Questions and answers on a designed minibinder for N-alpha-acetyltransferase MAK3

The target is N-alpha-acetyltransferase MAK3 isoform X2, from Mesangiospermae; the sequence shown may be only one domain of it.

Target sequence: MVEERKRRYSHQRRSSTLTMAASTTSHSSWGSSTTSSAFHKGKCVGTVVCKMGEHRNTFRGYIAMLVVIKPYRGRGIATELVTRSIQVMMESGCDEVTLEAEVTNKGALALYGRLGFIRSKRLFRYYLNGVDAFRLKLLFPRPDPLLSINSNESHNHSDHPQDVYSELHHNVQ

Starting binder, 69 residues: PPPPDDDDDEEEFLPFVLEEEPDREFLQKIAKKLKKLEEQNPDRIIIVHFKSSKDDKIFKDILKELMSQ

Computed backbone of the complex, before any changes:
């Protein structure tokens, strides 16, 4: 990154201090398991657990758990939890985010679909109750394929962190 | 759409990534701040992000104890 602005101050500007540890290494292994939780009246009403790690030649994010208790569903809480986690994983250098969801879980599939996840695979009888899973994948923006020859450096925060957010709309009720 | 804000922002979203492993004392300070924010607006939903799931568990225990008083 171009550090032309010699920092006299780093607050009030979109400073990179939020992900300072990630900027020292693009494949940081810090906090391989992260959590966001939503609180209302001092009680936890929702949680998302994420993991990050290297898989072959990619740094991959994984959503291991997402729960919002039933009285709080339909208020955008799950969307907010996942959106925040996606941002952290993208800023930490992940190339993609994956997860599994039951093919019958229409609410989860709709949520992830609105966030830009695509169905990359169907897993036969993945769950103990015999239900199939979809493996869902969100790819972070990459350069034009014609320019991929020179893409040895990741563009993790280059073009589309904003676009990911603007595409991820908080209209979920 | 977001309503006109009291203070021109979304206080219900005070999430920040803790950059270092917080100790219990730091987590207690965050929990007290969360309680204070809830007292100002009880319908607010506050999201906290932790770099470690261990810290999330500790925070939940601290908050439960704090709210029982």
């Amino acid at each position: 990154m171009v550090e032309e602005r010699k920092r006299r101050y780093s607050h009030q500007r979109r400073s990179s201090t939020l992900t300072m540890a990630a900027s020292t290494t693009s494949h940081s292994s810090w906090g391989s398991s992260t959590t966001s939780s939503a609180f209302h009246k001092g009680k936890c009403v929702g949680t998302v657990v994420c993991k990050m790690g290297e898989h072959r030649n990619t740094f991959r994010g994984y959503i291991a758990m997402l729960v919002v208790i039933k009285p709080y569903r339909g208020r955008g809480i799950a969307t907010e939890l996942v959106t925040r986690s996606i941002q952290v994983m993208m800023e930490s250098g992940c190339d993609e985010v994956t997860l599994e969801a039951e093919v019958t879980n229409k609410g989860a599939l709709a949520l992830y679909g609105r966030l830009g996840f695509i169905r990359s695979k169907r897993l036969f009888r993945y769950y103990l109750n015999g239900v199939d899973a979809f493996r869902l994948k969100l790819l972070f923006p990459r350069p034009d394929p014609l320019l991929s020859i020179n893409s040895n450096e990741s563009h993790n925060h280059s073009d589309h962190p904003q676009d990911v957010y603007s595409e991820l709309h908080h209209n979920v009720q | 759409p977001p309503p006109p804000d009291d203070d021109d922002d979304e206080e219900e979203f005070l999430p920040f990534v803790l950059e270092e492993e917080p100790d219990r004392e730091f987590l207690q300070k965050i929990a007290k701040k969360l309680k204070k924010l809830e007292e100002q607006n009880p319908d607010r939903i506050i999201i906290v992000h932790f770099k470690s799931s261990k810290d999330d568990k500790i925070f939940k225990d601290i908050l439960k104890e704090l709210m029982s008083q």

The structures and binding effects described here all come from computation; none was measured.

Take the starting binder as the first parent and make three mutations, P15T, H49D and D56E. Is the variant a better binder, a worse one, or an equivalent one?

A better binder, by prediction, so all three mutations carry forward into the new parent. Position 49 lies on the binder's second strand, where H49 hydrogen-bonds to target S36 and rests against V88. D49 keeps the S36 bond and adds a salt bridge with target R84, probably a gain because the two charges are opposite. On the first strand, T15 now touches R84, where P15 had no steady contact. E56, on the second helix, keeps D56's contacts with target T35 and S37. The three changes came together, so none can claim the result alone.

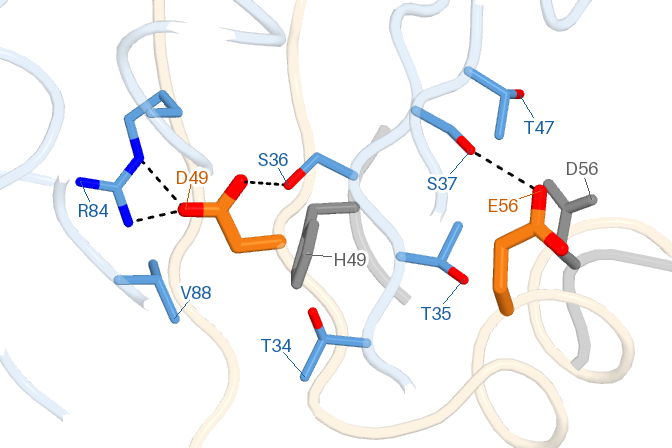
Binder mutations H49D and D56E, with the old side chains in gray, the new ones in orange and target residues T34, T35, S36, S37, T47, R84 and V88 in blue. Each close-up shows one of several predicted models, with close polar atoms joined by dashes; some don't hold up in repeat predictions, and the text doesn't count them.

In short, what is the expected effect on binding of F16Y, E38M and K60I, made together in the new parent?

They are expected to diminish it, and the parent stays as it was. E38, on the first helix, hydrogen-bonds to the backbone of target K41 and G42. M38 still touches both residues but loses those bonds, a likely cost since methionine's side chain is neither charged nor a good hydrogen-bonding partner. On the second helix, K60 lies against target F39 and C44, while I60 reaches only F39. Position 16 has no steady contact before or after. The share of each mutation is unknown.

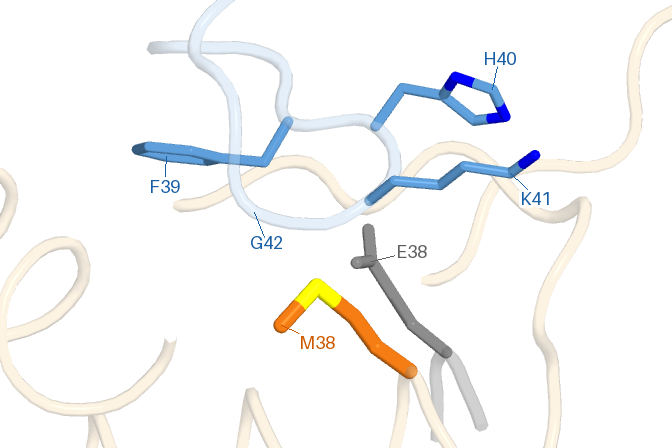
Binder mutation E38M, with target residues F39, H40, K41 and G42.

Would E12K and S53I strengthen the parent's grip on the target?

No, the model predicts a weaker grip, and neither mutation is kept. S53, at the start of the second helix, hydrogen-bonds to target T35. I53 gives that up for a backbone pairing with S33 and contact with the same residue. Isoleucine's side chain cannot hydrogen-bond, which may be part of the loss. Nearby, E56 also loses its contact with T35 and its bond to S37. K12, in the loop near the binder's start, only grazes target R75, another positive residue.

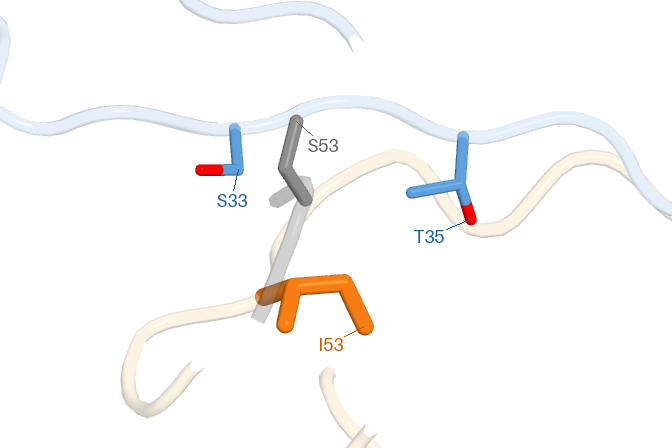
Binder mutation S53I, with target residues S33 and T35 and the old binder laid onto the new pose.

If one label must be chosen for F50W with F59I, is it beneficial, detrimental or neutral?

Detrimental, according to the prediction, so the parent is unchanged. F50 sits on the second strand, paired with target T35 through the backbone and touching F39. W50 keeps that pairing and touches T35 and S37, but no longer F39. F59, on the second helix, also rests on F39, and I59 has no steady contact at all. Isoleucine is smaller than phenylalanine and not aromatic, which may be why it fails to hold the aromatic F39. The two mutations are not separated here.

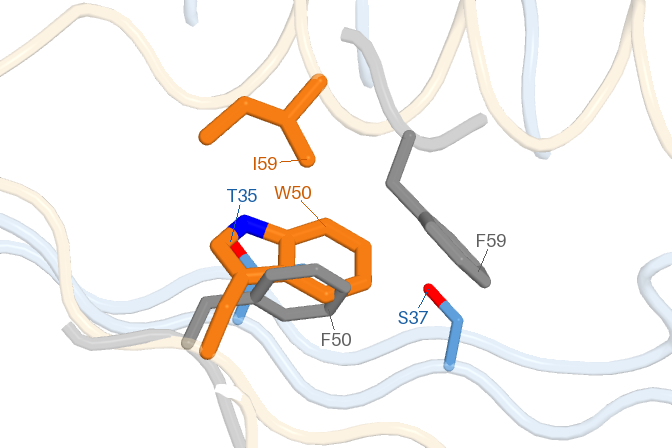
Binder mutations F50W and F59I, with target residues T35 and S37 and the old binder laid onto the new pose.

How does the variant carrying E12K and K51P bind, compared with the parent?

It is predicted to bind more tightly, and both mutations join the parent. The contacts say little about why. Position 12 has no steady target contact with either residue. Position 51, in the loop between the second strand and the second helix, goes from a light touch on target S33 and T34 to a light touch on S33 alone. Proline is more rigid than lysine and could steady the loop, but that is only a possibility.

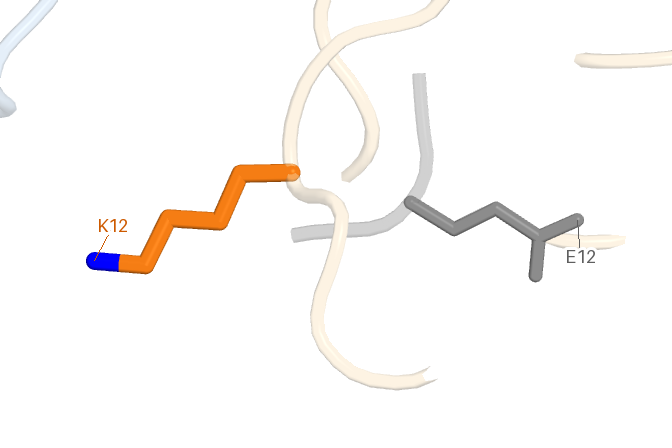
Binder mutation E12K, with the old binder laid onto the new pose and no target residue close enough to be drawn.

What characterises the effect of E38M and R44K on binding to the target?

It is unfavourable: binding is predicted to suffer, and the parent stands. E38 again loses its hydrogen bond to the backbone of target K41, and M38 has only contact with K41 and G42 in its place. That lost polar contact is the likelier problem, because R44K keeps a positive charge in the loop before the second strand and the same faint touch on target F39 and H40.

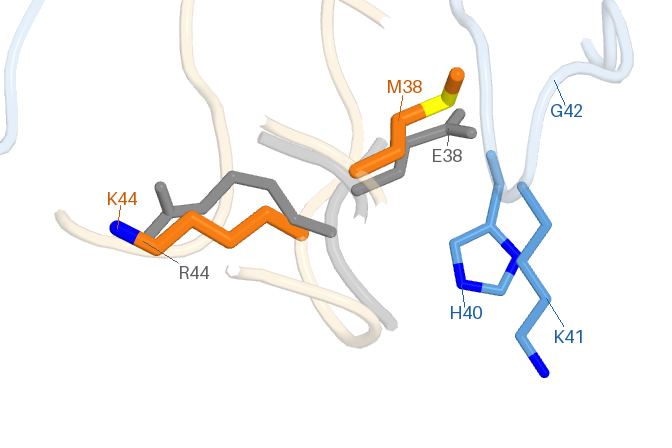
Binder mutations E38M and R44K, with target residues H40, K41 and G42 and the old binder laid onto the new pose.

Now E38M is paired with S53I instead. Better binder, worse binder, or equivalent?

A far worse binder, by prediction, and it is set aside. M38 turns to target F39 and the bond to K41's backbone is gone. I53 pairs with target S33 through the backbone, as it did before, in place of S53's light touch on T35. Around them, L34 and F50 lose contact with F39, and E56 loses its bond to S37. Both mutations replace a polar side chain with an oily one, which probably suits neither spot.

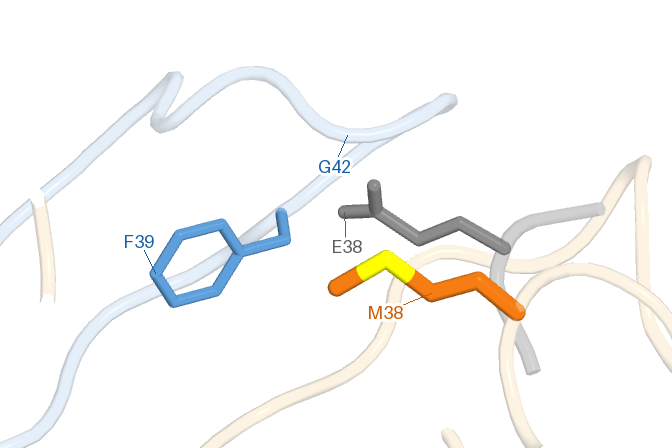
Binder mutation E38M, with target residues F39 and G42 and the old binder laid onto the new pose.

What, briefly, is the expected effect of E11K and V48M on binding?

They are expected to diminish it, and the parent remains. V48, in the middle of the second strand, pairs with target S37 through the backbone and lies against F39. M48 does both as well, but L34 on the first helix loses F39. Methionine is longer than valine and may crowd this spot. In the loop near the binder's start, K11 gains a contact with target S15. The two effects cannot be told apart.

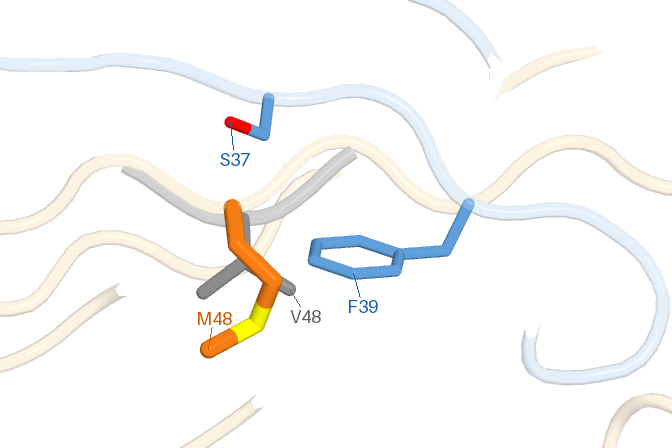
Binder mutation V48M, with target residues S37 and F39 and the old binder laid onto the new pose.

Would V48S and L63Y together tighten the hold on the target?

No, the hold is predicted to be far weaker, and the parent is kept. S48 still pairs with target S37 through the backbone but no longer touches F39. Serine is small and polar, so it offers F39 little. L63, on the second helix, touches F39 and G42, and Y63 does the same, so the contacts show no clear fault in the tyrosine, though it cannot be cleared either.

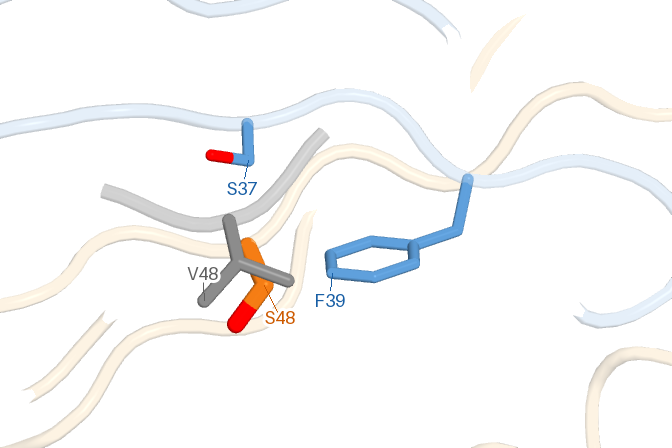
Binder mutation V48S, with target residues S37 and F39 and the old binder laid onto the new pose.

Which label fits E38D with V48H: beneficial, detrimental or neutral?

Strongly detrimental, by prediction, and nothing carries forward. The contacts do not explain it well. D38 still hydrogen-bonds to the backbone of target K41, and H48 still pairs with S37 and touches F39. One inference is that histidine, more polar than valine, is a poorer neighbour for F39. Whether the shorter acid at position 38 also costs something cannot be read from this variant.

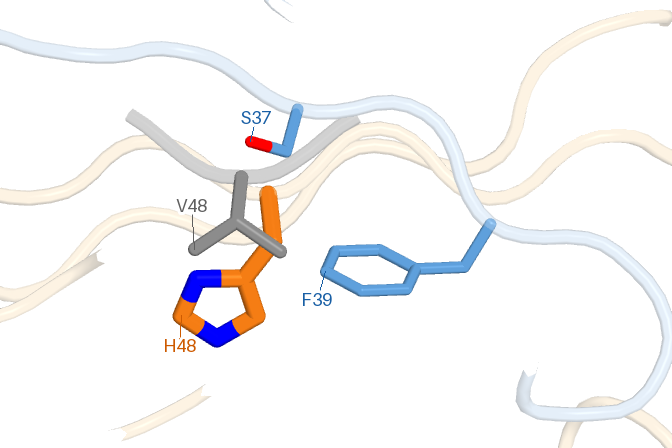
Binder mutation V48H, with target residues S37 and F39 and the old binder laid onto the new pose.

How does the variant with F13S, E19D and L63W bind, set against the parent?

It is predicted to bind far more weakly, and the parent holds its place. The model does not settle on a reliable placement for this variant, so its new contacts cannot be described. In the parent, F13 on the first strand rests against target G76, I77 and E80, and L63 touches F39 and G42, while E19 has no steady contact. Small, polar serine probably cannot fill phenylalanine's place, but the tryptophan may share the blame.

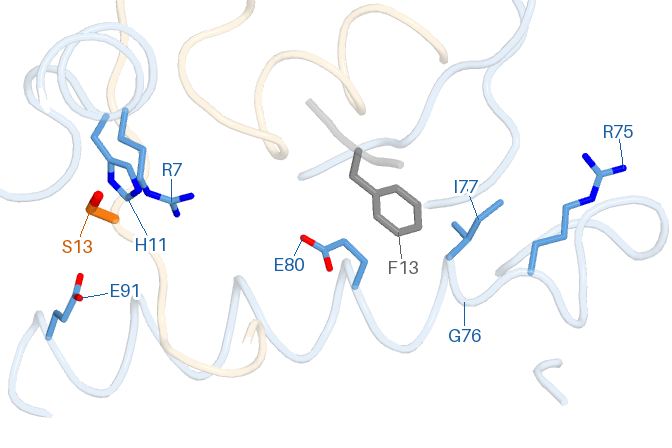
Binder mutation F13S, with target residues R7, H11, R75, G76, I77, E80 and E91 and the variant laid onto the earlier design's pose.

What is the effect of E38M combined with K60F?

Very unfavourable: binding is predicted to suffer badly, and the parent is unchanged. M38 touches target K41 and G42 but lacks E38's hydrogen bond to the backbone of K41. F60 rests on F39 and C44 just as K60 does, so its contacts reveal no loss. It does give up lysine's positive charge, as I60 did earlier, but the role of that charge is unclear.

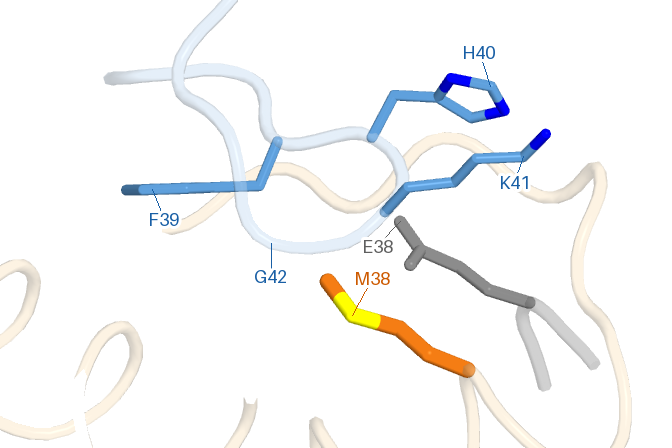
Binder mutation E38M, with target residues F39, H40, K41 and G42.

Do D43E and F59H make a better binder, a worse one, or an equivalent one?

A far worse one, by prediction, so both are dropped. F59 rests on target F39, while H59 moves to T35. F50 and K60 lose F39 too, and E56 loses its bond to S37. Histidine is smaller and more polar than phenylalanine, a likely reason for it to leave the aromatic F39. E43, in the loop before the second strand, only brushes H40 and K41, much as D43 brushes H40.

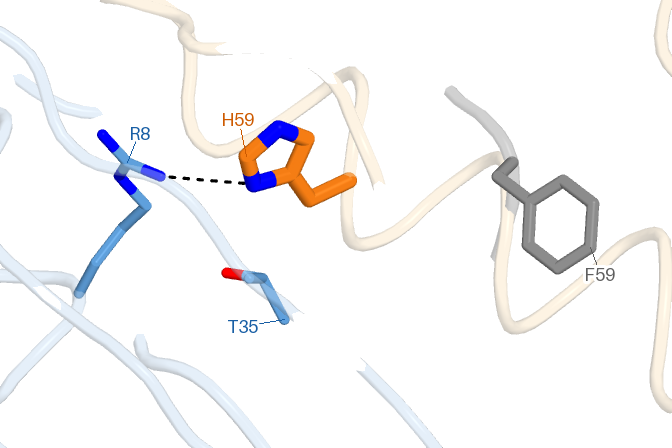
Binder mutation F59H, with target residues R8 and T35 and the old binder laid onto the new pose.

And what is to be expected of D49S with P51Y?

A large loss of binding is expected, and the parent stays. S49 keeps the hydrogen bond to target S36 but loses the salt bridge with R84, as it must, since serine carries no charge. Y51 gains a hydrogen bond to S32 and touches M52, yet these new contacts come with a worse prediction overall. L34 also loses F39. The two mutations were not tried apart.

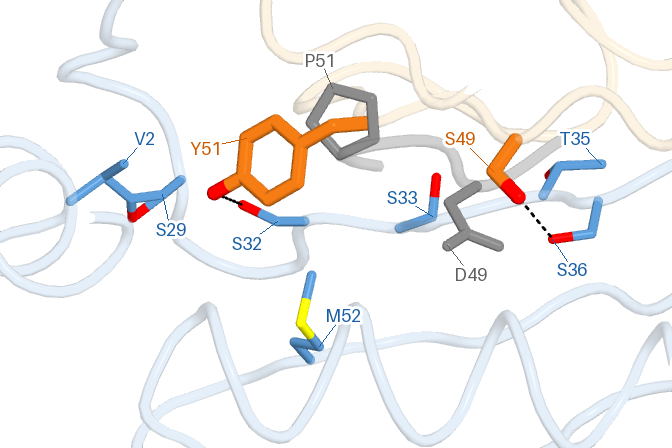
Binder mutations P51Y and D49S, with target residues V2, S29, S32, S33, T35, S36 and M52 and the old binder laid onto the new pose.

Would E21N and D61E improve the grip?

Yes, a stronger grip is predicted, and both mutations enter the parent. Neither position has a steady target contact before or after: 21 is in the loop ahead of the first helix, and 61 is on the second helix. The only recorded gain is that F50 now touches target T35. The contacts do not explain the improvement.

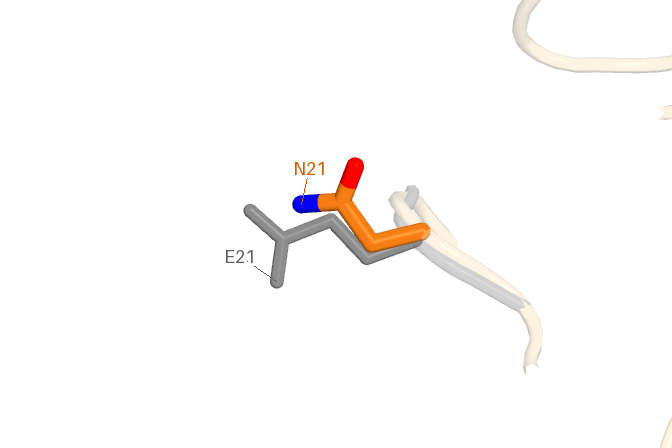
Binder mutation E21N, with the old binder laid onto the new pose and no target residue close enough to be drawn.

Finally, are E11A and L14S beneficial, detrimental or neutral to this newest parent?

Beneficial, by prediction, and both are kept. E11 touches target R13, and A11 touches nothing steadily. L14, on the first strand, brushes S16 and L18, and S14 does not. Elsewhere F16 lets go of L18 while I45, on the second strand, gains Y72. The lost contacts were evidently not essential in the model, but why losing them should help is not clear.

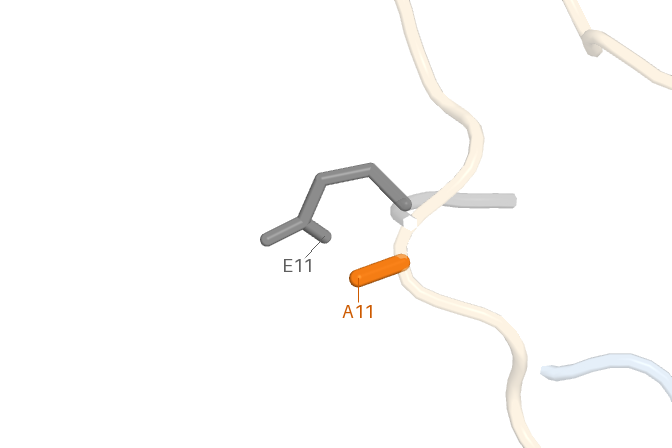
Binder mutation E11A, with the old binder laid onto the new pose and no target residue close enough to be drawn.

Which design is best overall? It is this last variant, predicted to bind far better than the starting binder. It carries E11A, E12K, L14S, P15T, E21N, H49D, K51P, D56E and D61E.

Final binder: PPPPDDDDDEAKFSTFVLEENPDREFLQKIAKKLKKLEEQNPDRIIIVDFPSSKDEKIFKEILKELMSQ

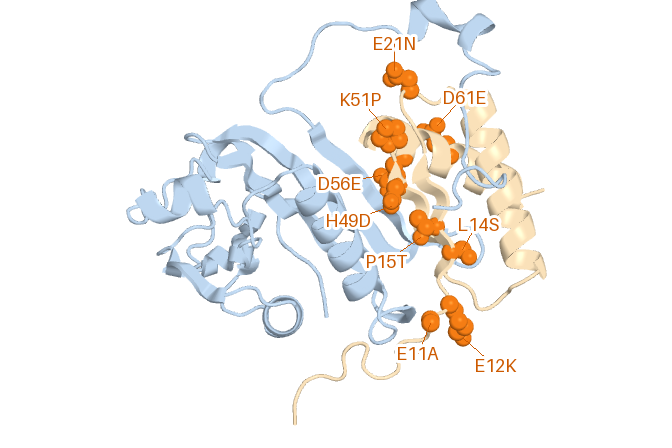
The whole final complex, with the target in pale blue, the binder in pale orange and the side chains that differ from the start as orange spheres.

What, then, does this target want from a binder? The predictions favor a second strand, positions 45 to 50, that pairs through its backbone with target T35, S37 and F39. Valine at 48 is the safest choice there, since methionine, serine and histidine each came with a worse prediction, always alongside another mutation. Position 49 favors an acid, which can meet both S36 and R84.

Target F39 wants oily or aromatic company from L34, V48, F50, F59 and L63. At 59, phenylalanine looks hard to replace, as isoleucine and histidine both lost F39. Tyrosine and tryptophan at 63 appeared only in far weaker variants, so leucine is the cautious choice. F13 serves a separate patch, I77 and E80.

Polar contacts matter around this core. Glutamate at 38 bonds to the backbone of K41 and G42, and all four variants with methionine there were predicted to be worse. S53 is better left polar than made isoleucine, and E56 bonds to S37 and T47. Lysine at 60 is worth keeping, though its replacements were never tested alone.

Away from the main contacts, at 11, 12, 14, 21 and 61, changes are better tolerated and sometimes come with gains that the contacts do not explain. At 51, the predictions favor proline over lysine, and tyrosine appeared only in a far weaker variant. Above all, they advise against trading away the acids at 38 and 49, or the oily residues facing F39, for new contacts elsewhere.